User: The target is the MIP18 family-like domain-containing protein from Trypanosoma.

Target sequence: MTDRLTAEDVFYELSTIRDPERPDCTLADLDVVAMNRCRVEYIESSADFQSLRGQGCNDSGKPSVVVKVILQPTVPHCSLMEFICLCVYVRLREVFSLSNNAKFDITLVDGSHVRQRELEKQVADKERLAAAMEDKALLQEVERHINCE

Starting minibinder: PSLDELLRRAPNFSDADIDEAVEQVRRLSATQGRIHAVFLMRRAPNNPRAQRMLQELYEELQRRPQ

Predicted structure:
């Protein structure tokens, strides 16, 4: 069994997240996520591959995987962009929950947000993400946007 | 200042910044307001006034009908 997730799978799973400013629209409707801005790269074991395994051990023989998602804010001063990044992060964790070796590279289209570098650092910071995953109020809001009912 | 700018200022909020943030967040939808209140509190963890005022605002927004 060699079921690998593709960029299309990632896009499809992210495409249903609701926008917090326009709740009748999804992130795909607003072109915040797009198929051509999702990549999935499976990495075979090597010394170079070991440096990319931020969370996982590859002891089970499963490949390391890097998921790259480039998001496009709807406006350059979007104050909800960190929240949107977190929704994407949480959803990617769910999609790749059976892989102990996944690394998520969430970035913004170059020049698309006035705080691009700060936002990219925040969503790459494992300690900030771990703290966010312990924040009940924050996760409640995230779950509302991922799992619209 | 915009809400994005207020988020950037939050680690070093003045009292005027806190008052402005609360005023702007209250004018948002309940959903957008709750999200902003949470992020402002997270960015100002060592500011007791910001924590108190934003927590009260968050609870107010949870009670607001959609």
């Amino acid at each position: 069994m060699t079921d690998r997730l593709t960029a299309e799978d990632v896009f499809y799973e992210l495409s249903t997240i609701r926008d917090p400013e326009r709740p009748d629209c999804t992130l795909a409707d607003l072109d915040v996520v797009a198929m051509n801005r999702c990549r999935v790269e499976y990495i075979e074991s090597s010394a170079d591959f070991q440096s990319l395994r931020g969370q996982g051990c590859n002891d089970s023989g499963k490949p390391s995987v890097v998921v790259k998602v480039i998001l496009q804010p709807t406006v350059p001063h979007c104050s909800l962009m960190e929240f949107i990044c977190l929704c994407v992060y949480v959803r990617l964790r769910e999609v790749f929950s059976l892989s102990n070796n996944a690394k998520f590279d969430i970035t913004l289209v170059d020049g698309s947000h006035v705080r691009q570098r700060e936002l990219e650092k925040q969503v790459a910071d494992k300690e900030r993400l771990a703290a966010a995953m312990e924040d009940k109020a924050l996760l409640q809001e995230v779950e509302r946007h991922i799992n619209c009912e | 200042p915009s809400l994005d700018e207020l988020l950037r200022r939050a680690p070093n909020f003045s009292d005027a910044d806190i008052d402005e943030a609360v005023e702007q967040v209250r004018r948002l939808s309940a959903t957008q307001g709750r999200i902003h209140a949470v992020f402002l509190m997270r960015r100002a963890p060592n500011n007791p006034r910001a924590q108190r005022m934003l927590q009260e605002l968050y609870e107010e927004l949870q009670r607001r009908p959609q």

Model: All structures and outcomes here come from computation, and none has been measured.

User: What does Q32N do? The binder's Q32, in helix 3, rests against the target's E21 and L80.

Model: The mutant is predicted to bind far worse, so the starting design remains the parent. It has no reliable modelled pose. Asparagine keeps the amide but is a carbon shorter, so reach may matter here.

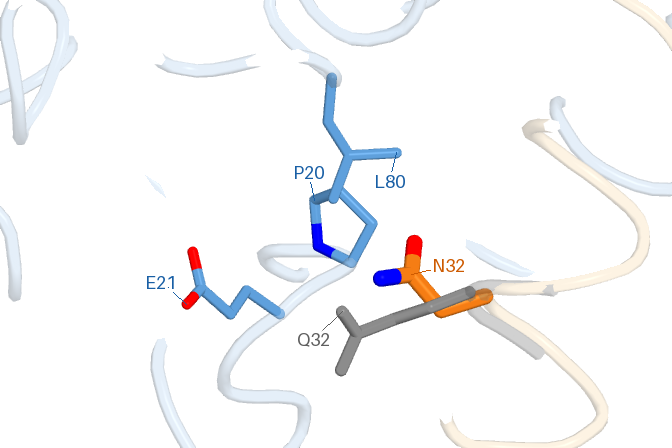
Q32N, laid onto the parent's pose near target P20, E21 and L80, with the old side chain gray, the new one orange and target residues blue. Dashes in these pictures mark polar contacts in a single prediction; a bond that most other predictions lack is treated as absent in the text.

User: How about V38L? The binder's V38, also in helix 3, touches the target's L138.

Model: Predicted binding is better, and this mutant becomes the parent. Leucine keeps L138 and also reaches the target's A137, probably covering more of this nonpolar patch than valine can.

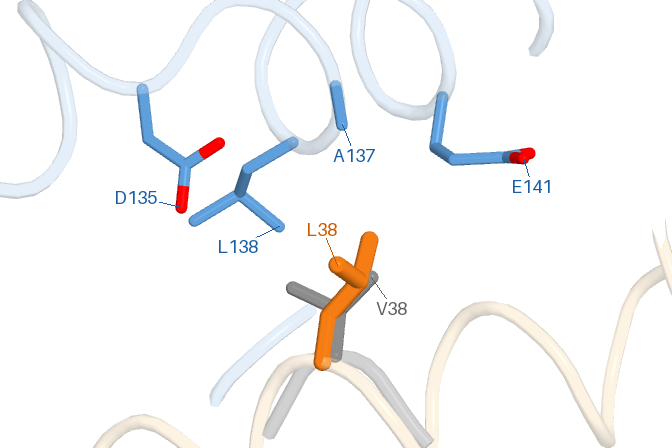
V38L beside target D135, A137, L138 and E141.

User: And L38F, replacing the leucine that lies on target A137 and L138?

Model: It is predicted to bind worse, so leucine stays. The ring meets target A132, D135 and L138 but leaves A137. Among other shifts, the binder's F39 loses L138 and its R42 loses A132, which suggests that the ring crowds its neighbors.

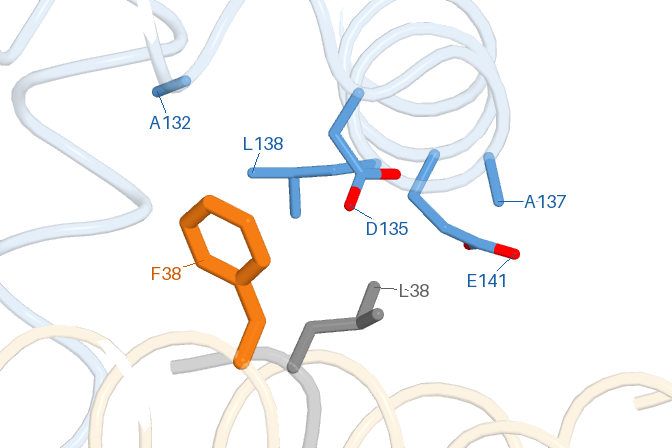
L38F with target A132, D135, A137, L138 and E141.

User: What happens with R42F? The binder's R42, one turn further along helix 3, leans on target A132 and L138.

Model: Predicted binding is about the same, and the parent keeps R42. Phenylalanine sits against target R128, A131 and A132. A large side chain that packs well seems sufficient here, even without a charge.

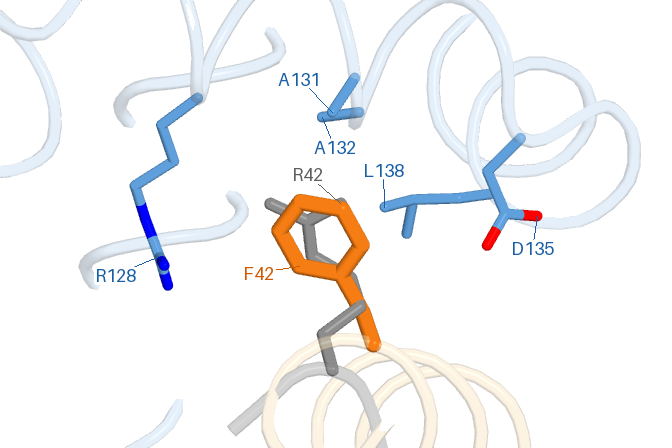
R42F among target R128, A131, A132, D135 and L138.

User: What about D4Q in helix 1? The binder's D4 touches target H77 and S79 and forms a salt bridge with R115.

Model: There is little change in predicted binding, so D4 stays. Glutamine gives up the salt bridge and H77 but lies against target S79, H113 and R115. That packing may offset the lost charge pair.

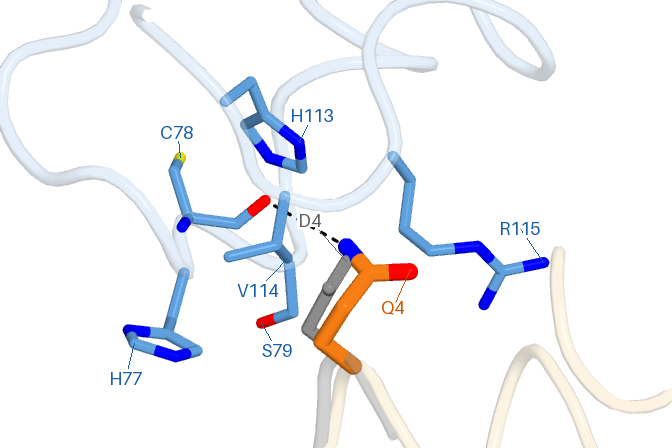
D4Q at the target loops bearing H77, S79, H113 and R115.

User: How does L38R fare, putting a charge where the binder's leucine covers target A137 and L138?

Model: This mutant is predicted to bind worse and is dropped. Arginine forms a salt bridge with target D135 and keeps A137, but both it and the binder's R42 now miss L138. An exposed ion pair probably cannot repay the loss of that nonpolar cover.

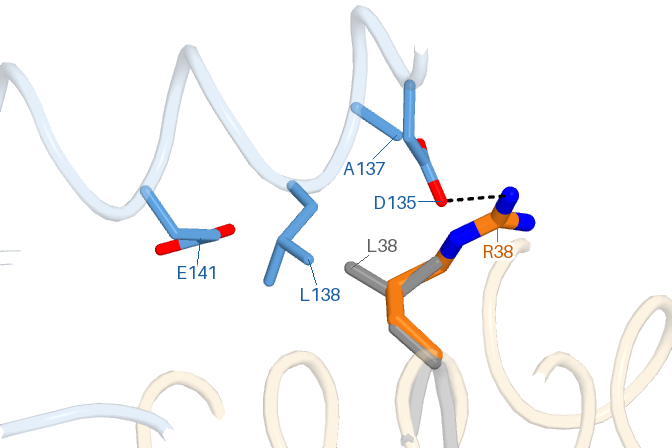
L38R near target D135, A137, L138 and E141.

User: And R42Q, at the binder arginine resting on target A132 and L138?

Model: The prediction is for worse binding, so R42 remains. Glutamine only grazes target A131, A132, D135 and L138. Since uncharged phenylalanine is tolerated, lost packing is a likelier cause than lost charge.

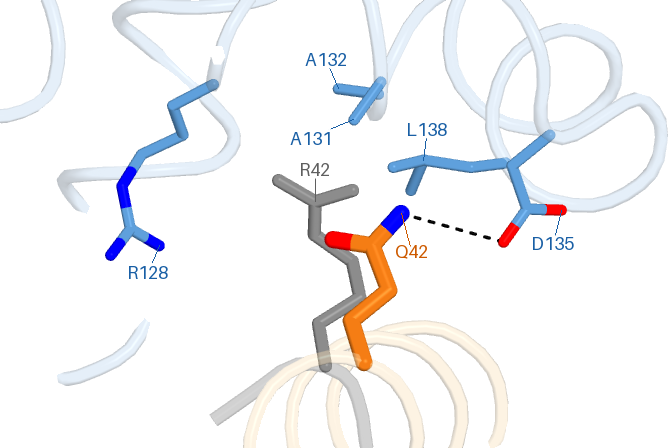
Position 42 in R42Q, shown with target R128, A131, A132, D135 and L138.

User: What does Y58F do? The binder's Y58, in helix 4, just brushes target A137 in the parent.

Model: It is predicted to bind better and becomes the parent, alongside V38L. Without the hydroxyl, the ring settles against A137, whose methyl group plausibly prefers a wholly nonpolar neighbor. The binder's Q32 also regains target L80, though that happens in mutants with worse predictions too.

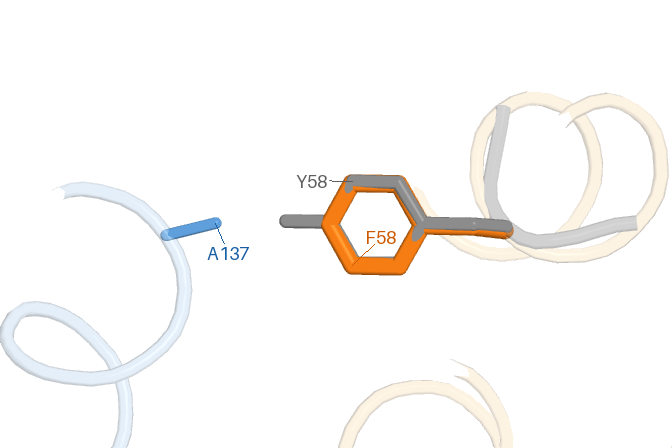
Y58F next to target A137.

User: What about R43H in helix 3? The binder's R43 forms a salt bridge with target E118 and sits near R115 and R128.

Model: Better binding is predicted, and the parent now carries R43H as well. Histidine loses the salt bridge but hydrogen bonds to target E82 and R128. Shorter and mostly neutral, it likely relieves repulsion from the target's arginines while still satisfying polar partners.

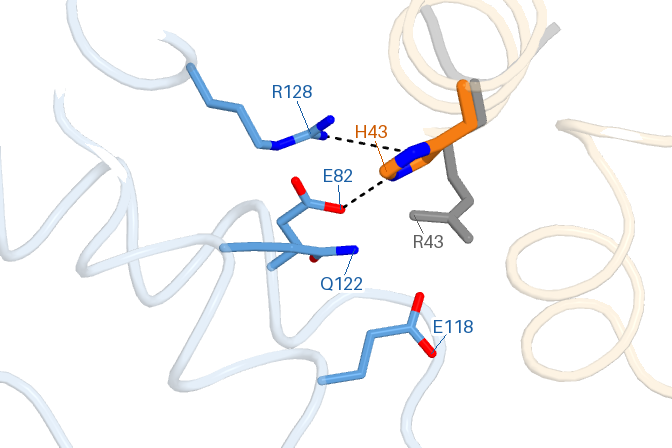
R43H amid target E82, E118, Q122 and R128.

User: How about D4G, removing the binder side chain that meets target H77, S79 and R115?

Model: Predicted binding gets worse, so the parent is unchanged. Glycine makes only glancing contact with S79 and R115. Unlike glutamine, it offers no packing in place of the salt bridge, and it may also loosen helix 1.

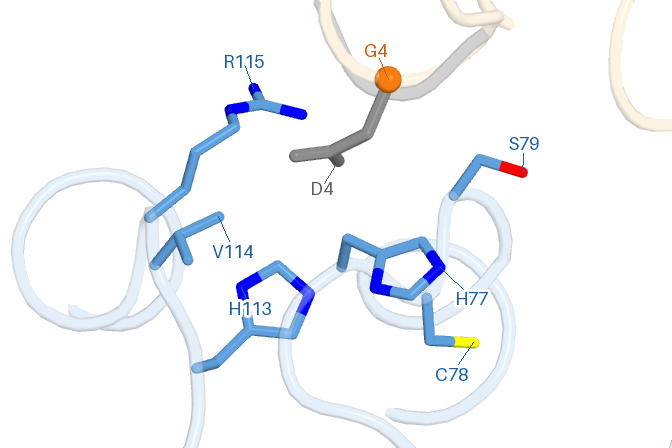
D4G by target H77, S79 and R115.

User: And I35T? The binder's I35, in helix 3, nestles against target L80, F83 and E141.

Model: The mutant is predicted to bind worse, and isoleucine stays. Threonine keeps L80 and F83 but loses E141, while the binder's Q32 slips off L80 and its H36 packs less against S79. A smaller, polar side chain probably fills this hydrophobic site poorly.

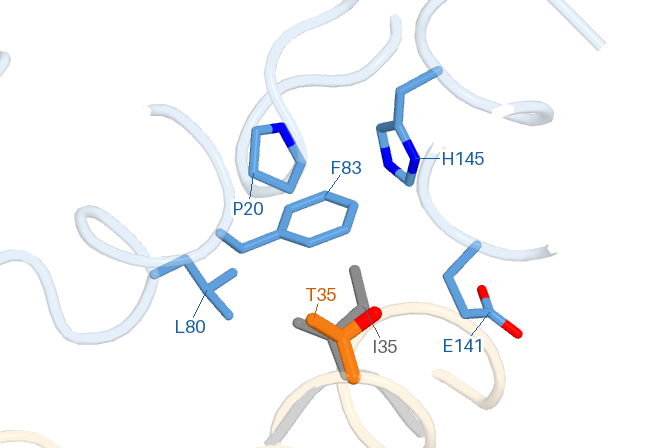
I35T with target P20, L80, F83, E141 and H145.

User: What happens with F58E, where the binder's ring lies on target A137?

Model: Worse binding is predicted, so F58 is kept. Glutamate hardly reaches A137, and alanine offers its charge no partner. As with tyrosine, polarity seems to be a drawback here.

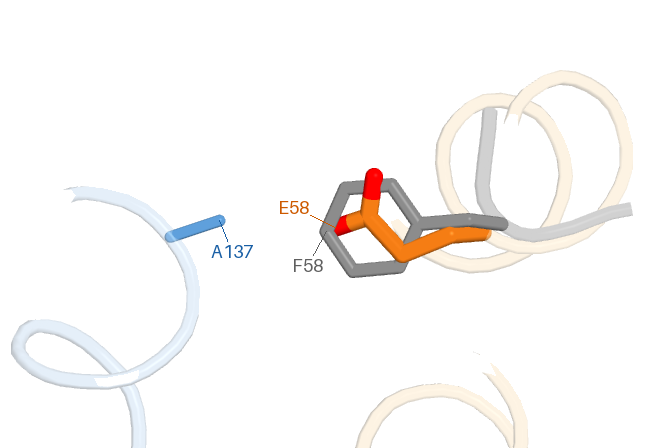
F58E beside target A137.

User: What about R34K in helix 3? The binder's R34 packs against target E141, forms a salt bridge with it, and lies near R144.

Model: Predicted binding holds about level, and R34 stays. Lysine packs less but keeps both the salt bridge and the like charge near R144, so the electrostatic balance is probably similar.

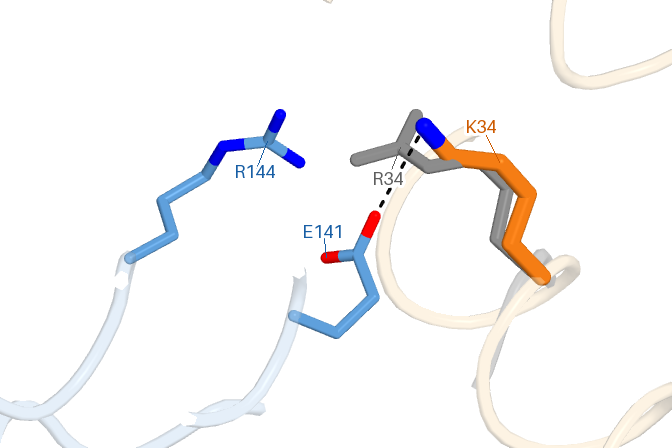
R34K facing target E141 and R144.

User: And R34T, taking away the binder's charge beside target E141 and R144?

Model: The prediction is essentially unchanged, and so is the parent. Threonine still touches E141, and the binder's R42 gains a hydrogen bond to the backbone of target R128. Losing the attraction to E141 may be balanced by losing the repulsion from R144.

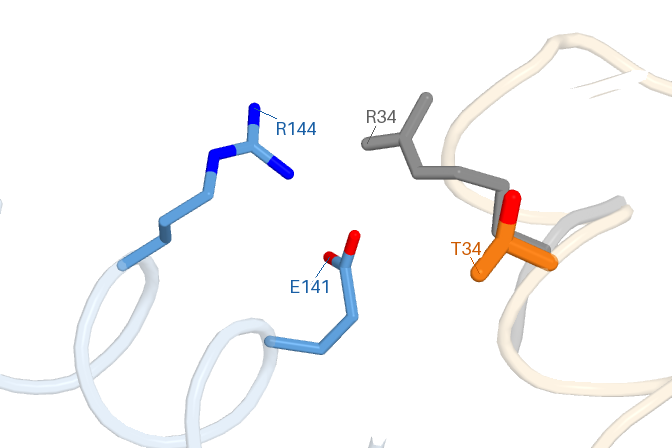
R34T alongside target E141 and R144.

User: How does R34L do in place of the same binder arginine, paired with target E141?

Model: It is predicted to bind worse and is set aside. Leucine scarcely meets E141, and the binder's Q32 trades target L80 for a hydrogen bond to the backbone of E21. Since threonine is tolerated, the missing charge alone is an unlikely cause. A purely hydrophobic group may suit this charged surface poorly.

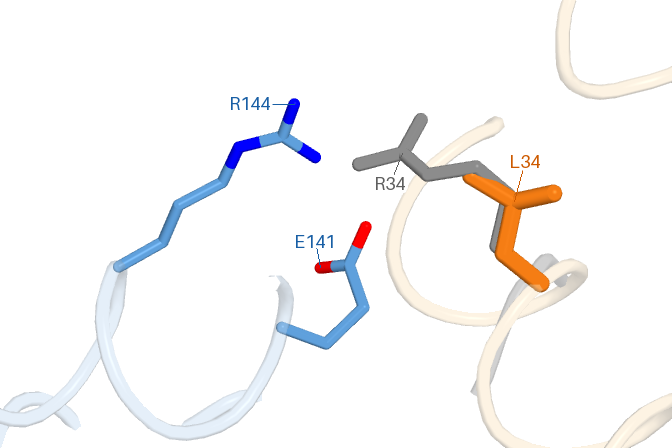
R34L near target E141 and R144.

User: What about D4H, at the binder aspartate touching target H77 and S79 and paired with R115?

Model: The model predicts worse binding, so D4 remains. Histidine touches H77, S79, V114 and R115 on the target, without the salt bridge. Glutamine also lacks that bridge and is tolerated, so the contacts do not explain the difference.

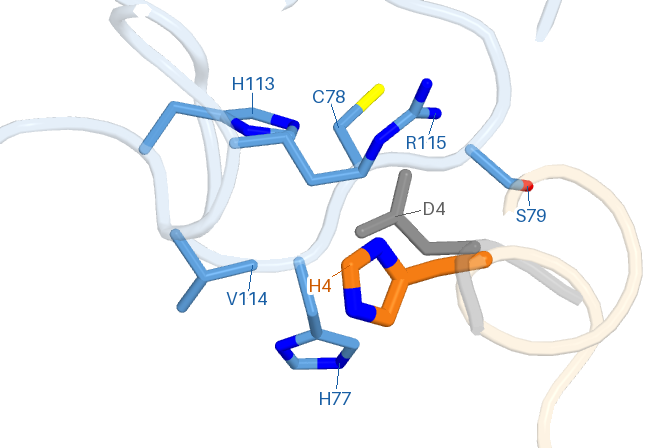
D4H against target H77, S79, V114 and R115.

User: And L3Y? The binder's L3, in helix 1, only skims target S79.

Model: This mutant is predicted to bind far worse, and leucine stays. Tyrosine presses on S79, but the binder's D4 loses H77 and S79, and its L7 loses S79 too. The bulky ring probably pushes helix 1 away from the target loop.

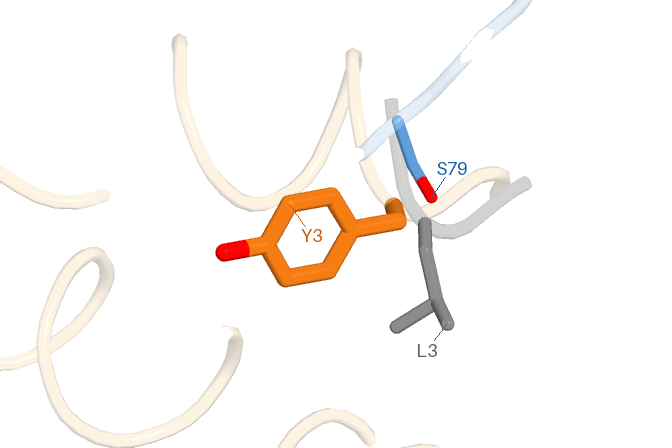
L3Y at target S79.

User: What does L38M do to the binder position covering target A137 and L138?

Model: Predicted binding is much the same, so the parent keeps leucine. Methionine holds both contacts and adds target E141, while the binder's R34 stops packing there. A flexible nonpolar chain seems to fit where the rigid ring and charged arginine do not.

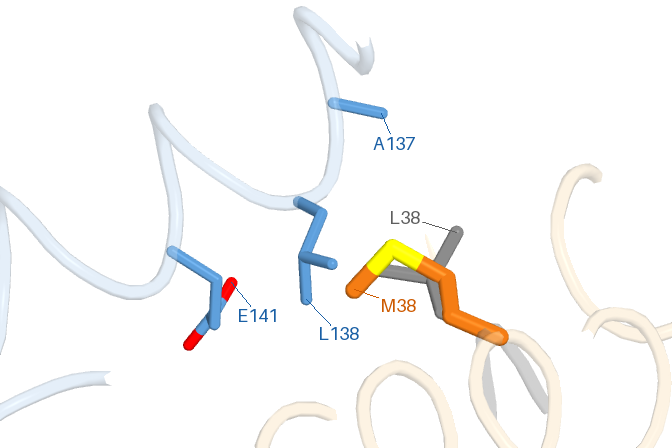
L38M over target A137, L138 and E141.

User: How about F39Y? The binder's F39, in helix 3, sits against target E82, F83 and L138.

Model: No clear change in binding is predicted, and F39 stays. Tyrosine keeps the same partners, suggesting that the ring does the work and there is room for a hydroxyl.

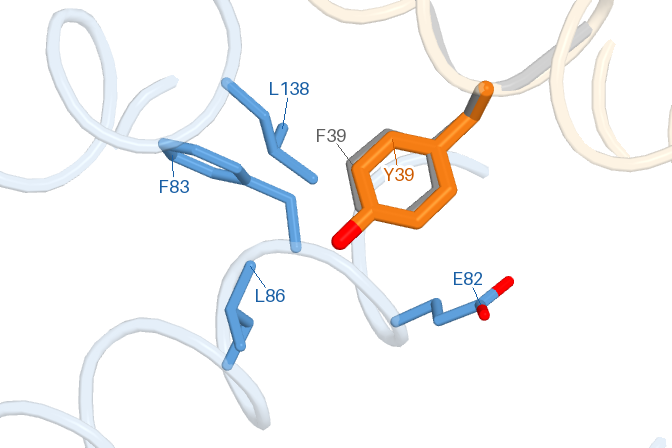
F39Y among target E82, F83, L86 and L138.

User: Which design is best overall?

Model: The parent carrying V38L, R43H and Y58F is predicted to bind far better than the starting design, with a confidently modelled interface.

Final sequence: PSLDELLRRAPNFSDADIDEAVEQVRRLSATQGRIHALFLMRHAPNNPRAQRMLQELFEELQRRPQ

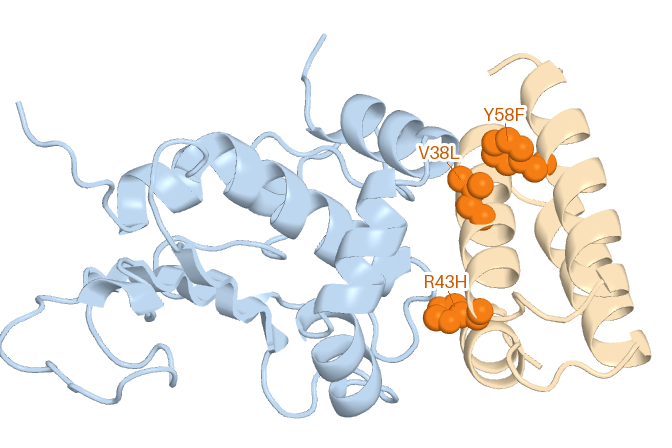
The final complex, with the target pale blue, the binder pale orange and the side chains that differ from the start as orange spheres.

User: What does this target want from a binder?

Model: The predictions favor a nonpolar core on binder helix 3: isoleucine at 35 against target L80 and F83, an aromatic ring at 39 against F83 and L138, and leucine or methionine at 38 over A137 and L138. Phenylalanine at 58 adds cover on A137, and 42 suits a large side chain, such as arginine or phenylalanine, that reaches A132.

Around that core, they favor glutamine at 32 beside target E21 and L80, histidine at 43 bonding to E82 and R128, aspartate or glutamine at 4 near R115, and arginine, lysine or threonine at 34 by E141. The binder's L7, R8 and H36 also hold S79 or R115 in the model, but no mutant probes them. Salt bridges often appear replaceable.

The predictions weigh most heavily against shortening Q32 or placing a bulky ring at 3. They also disfavor polar replacements at 35 and 58, phenylalanine or arginine at 38, glutamine at 42, leucine at 34, and glycine or histidine at 4.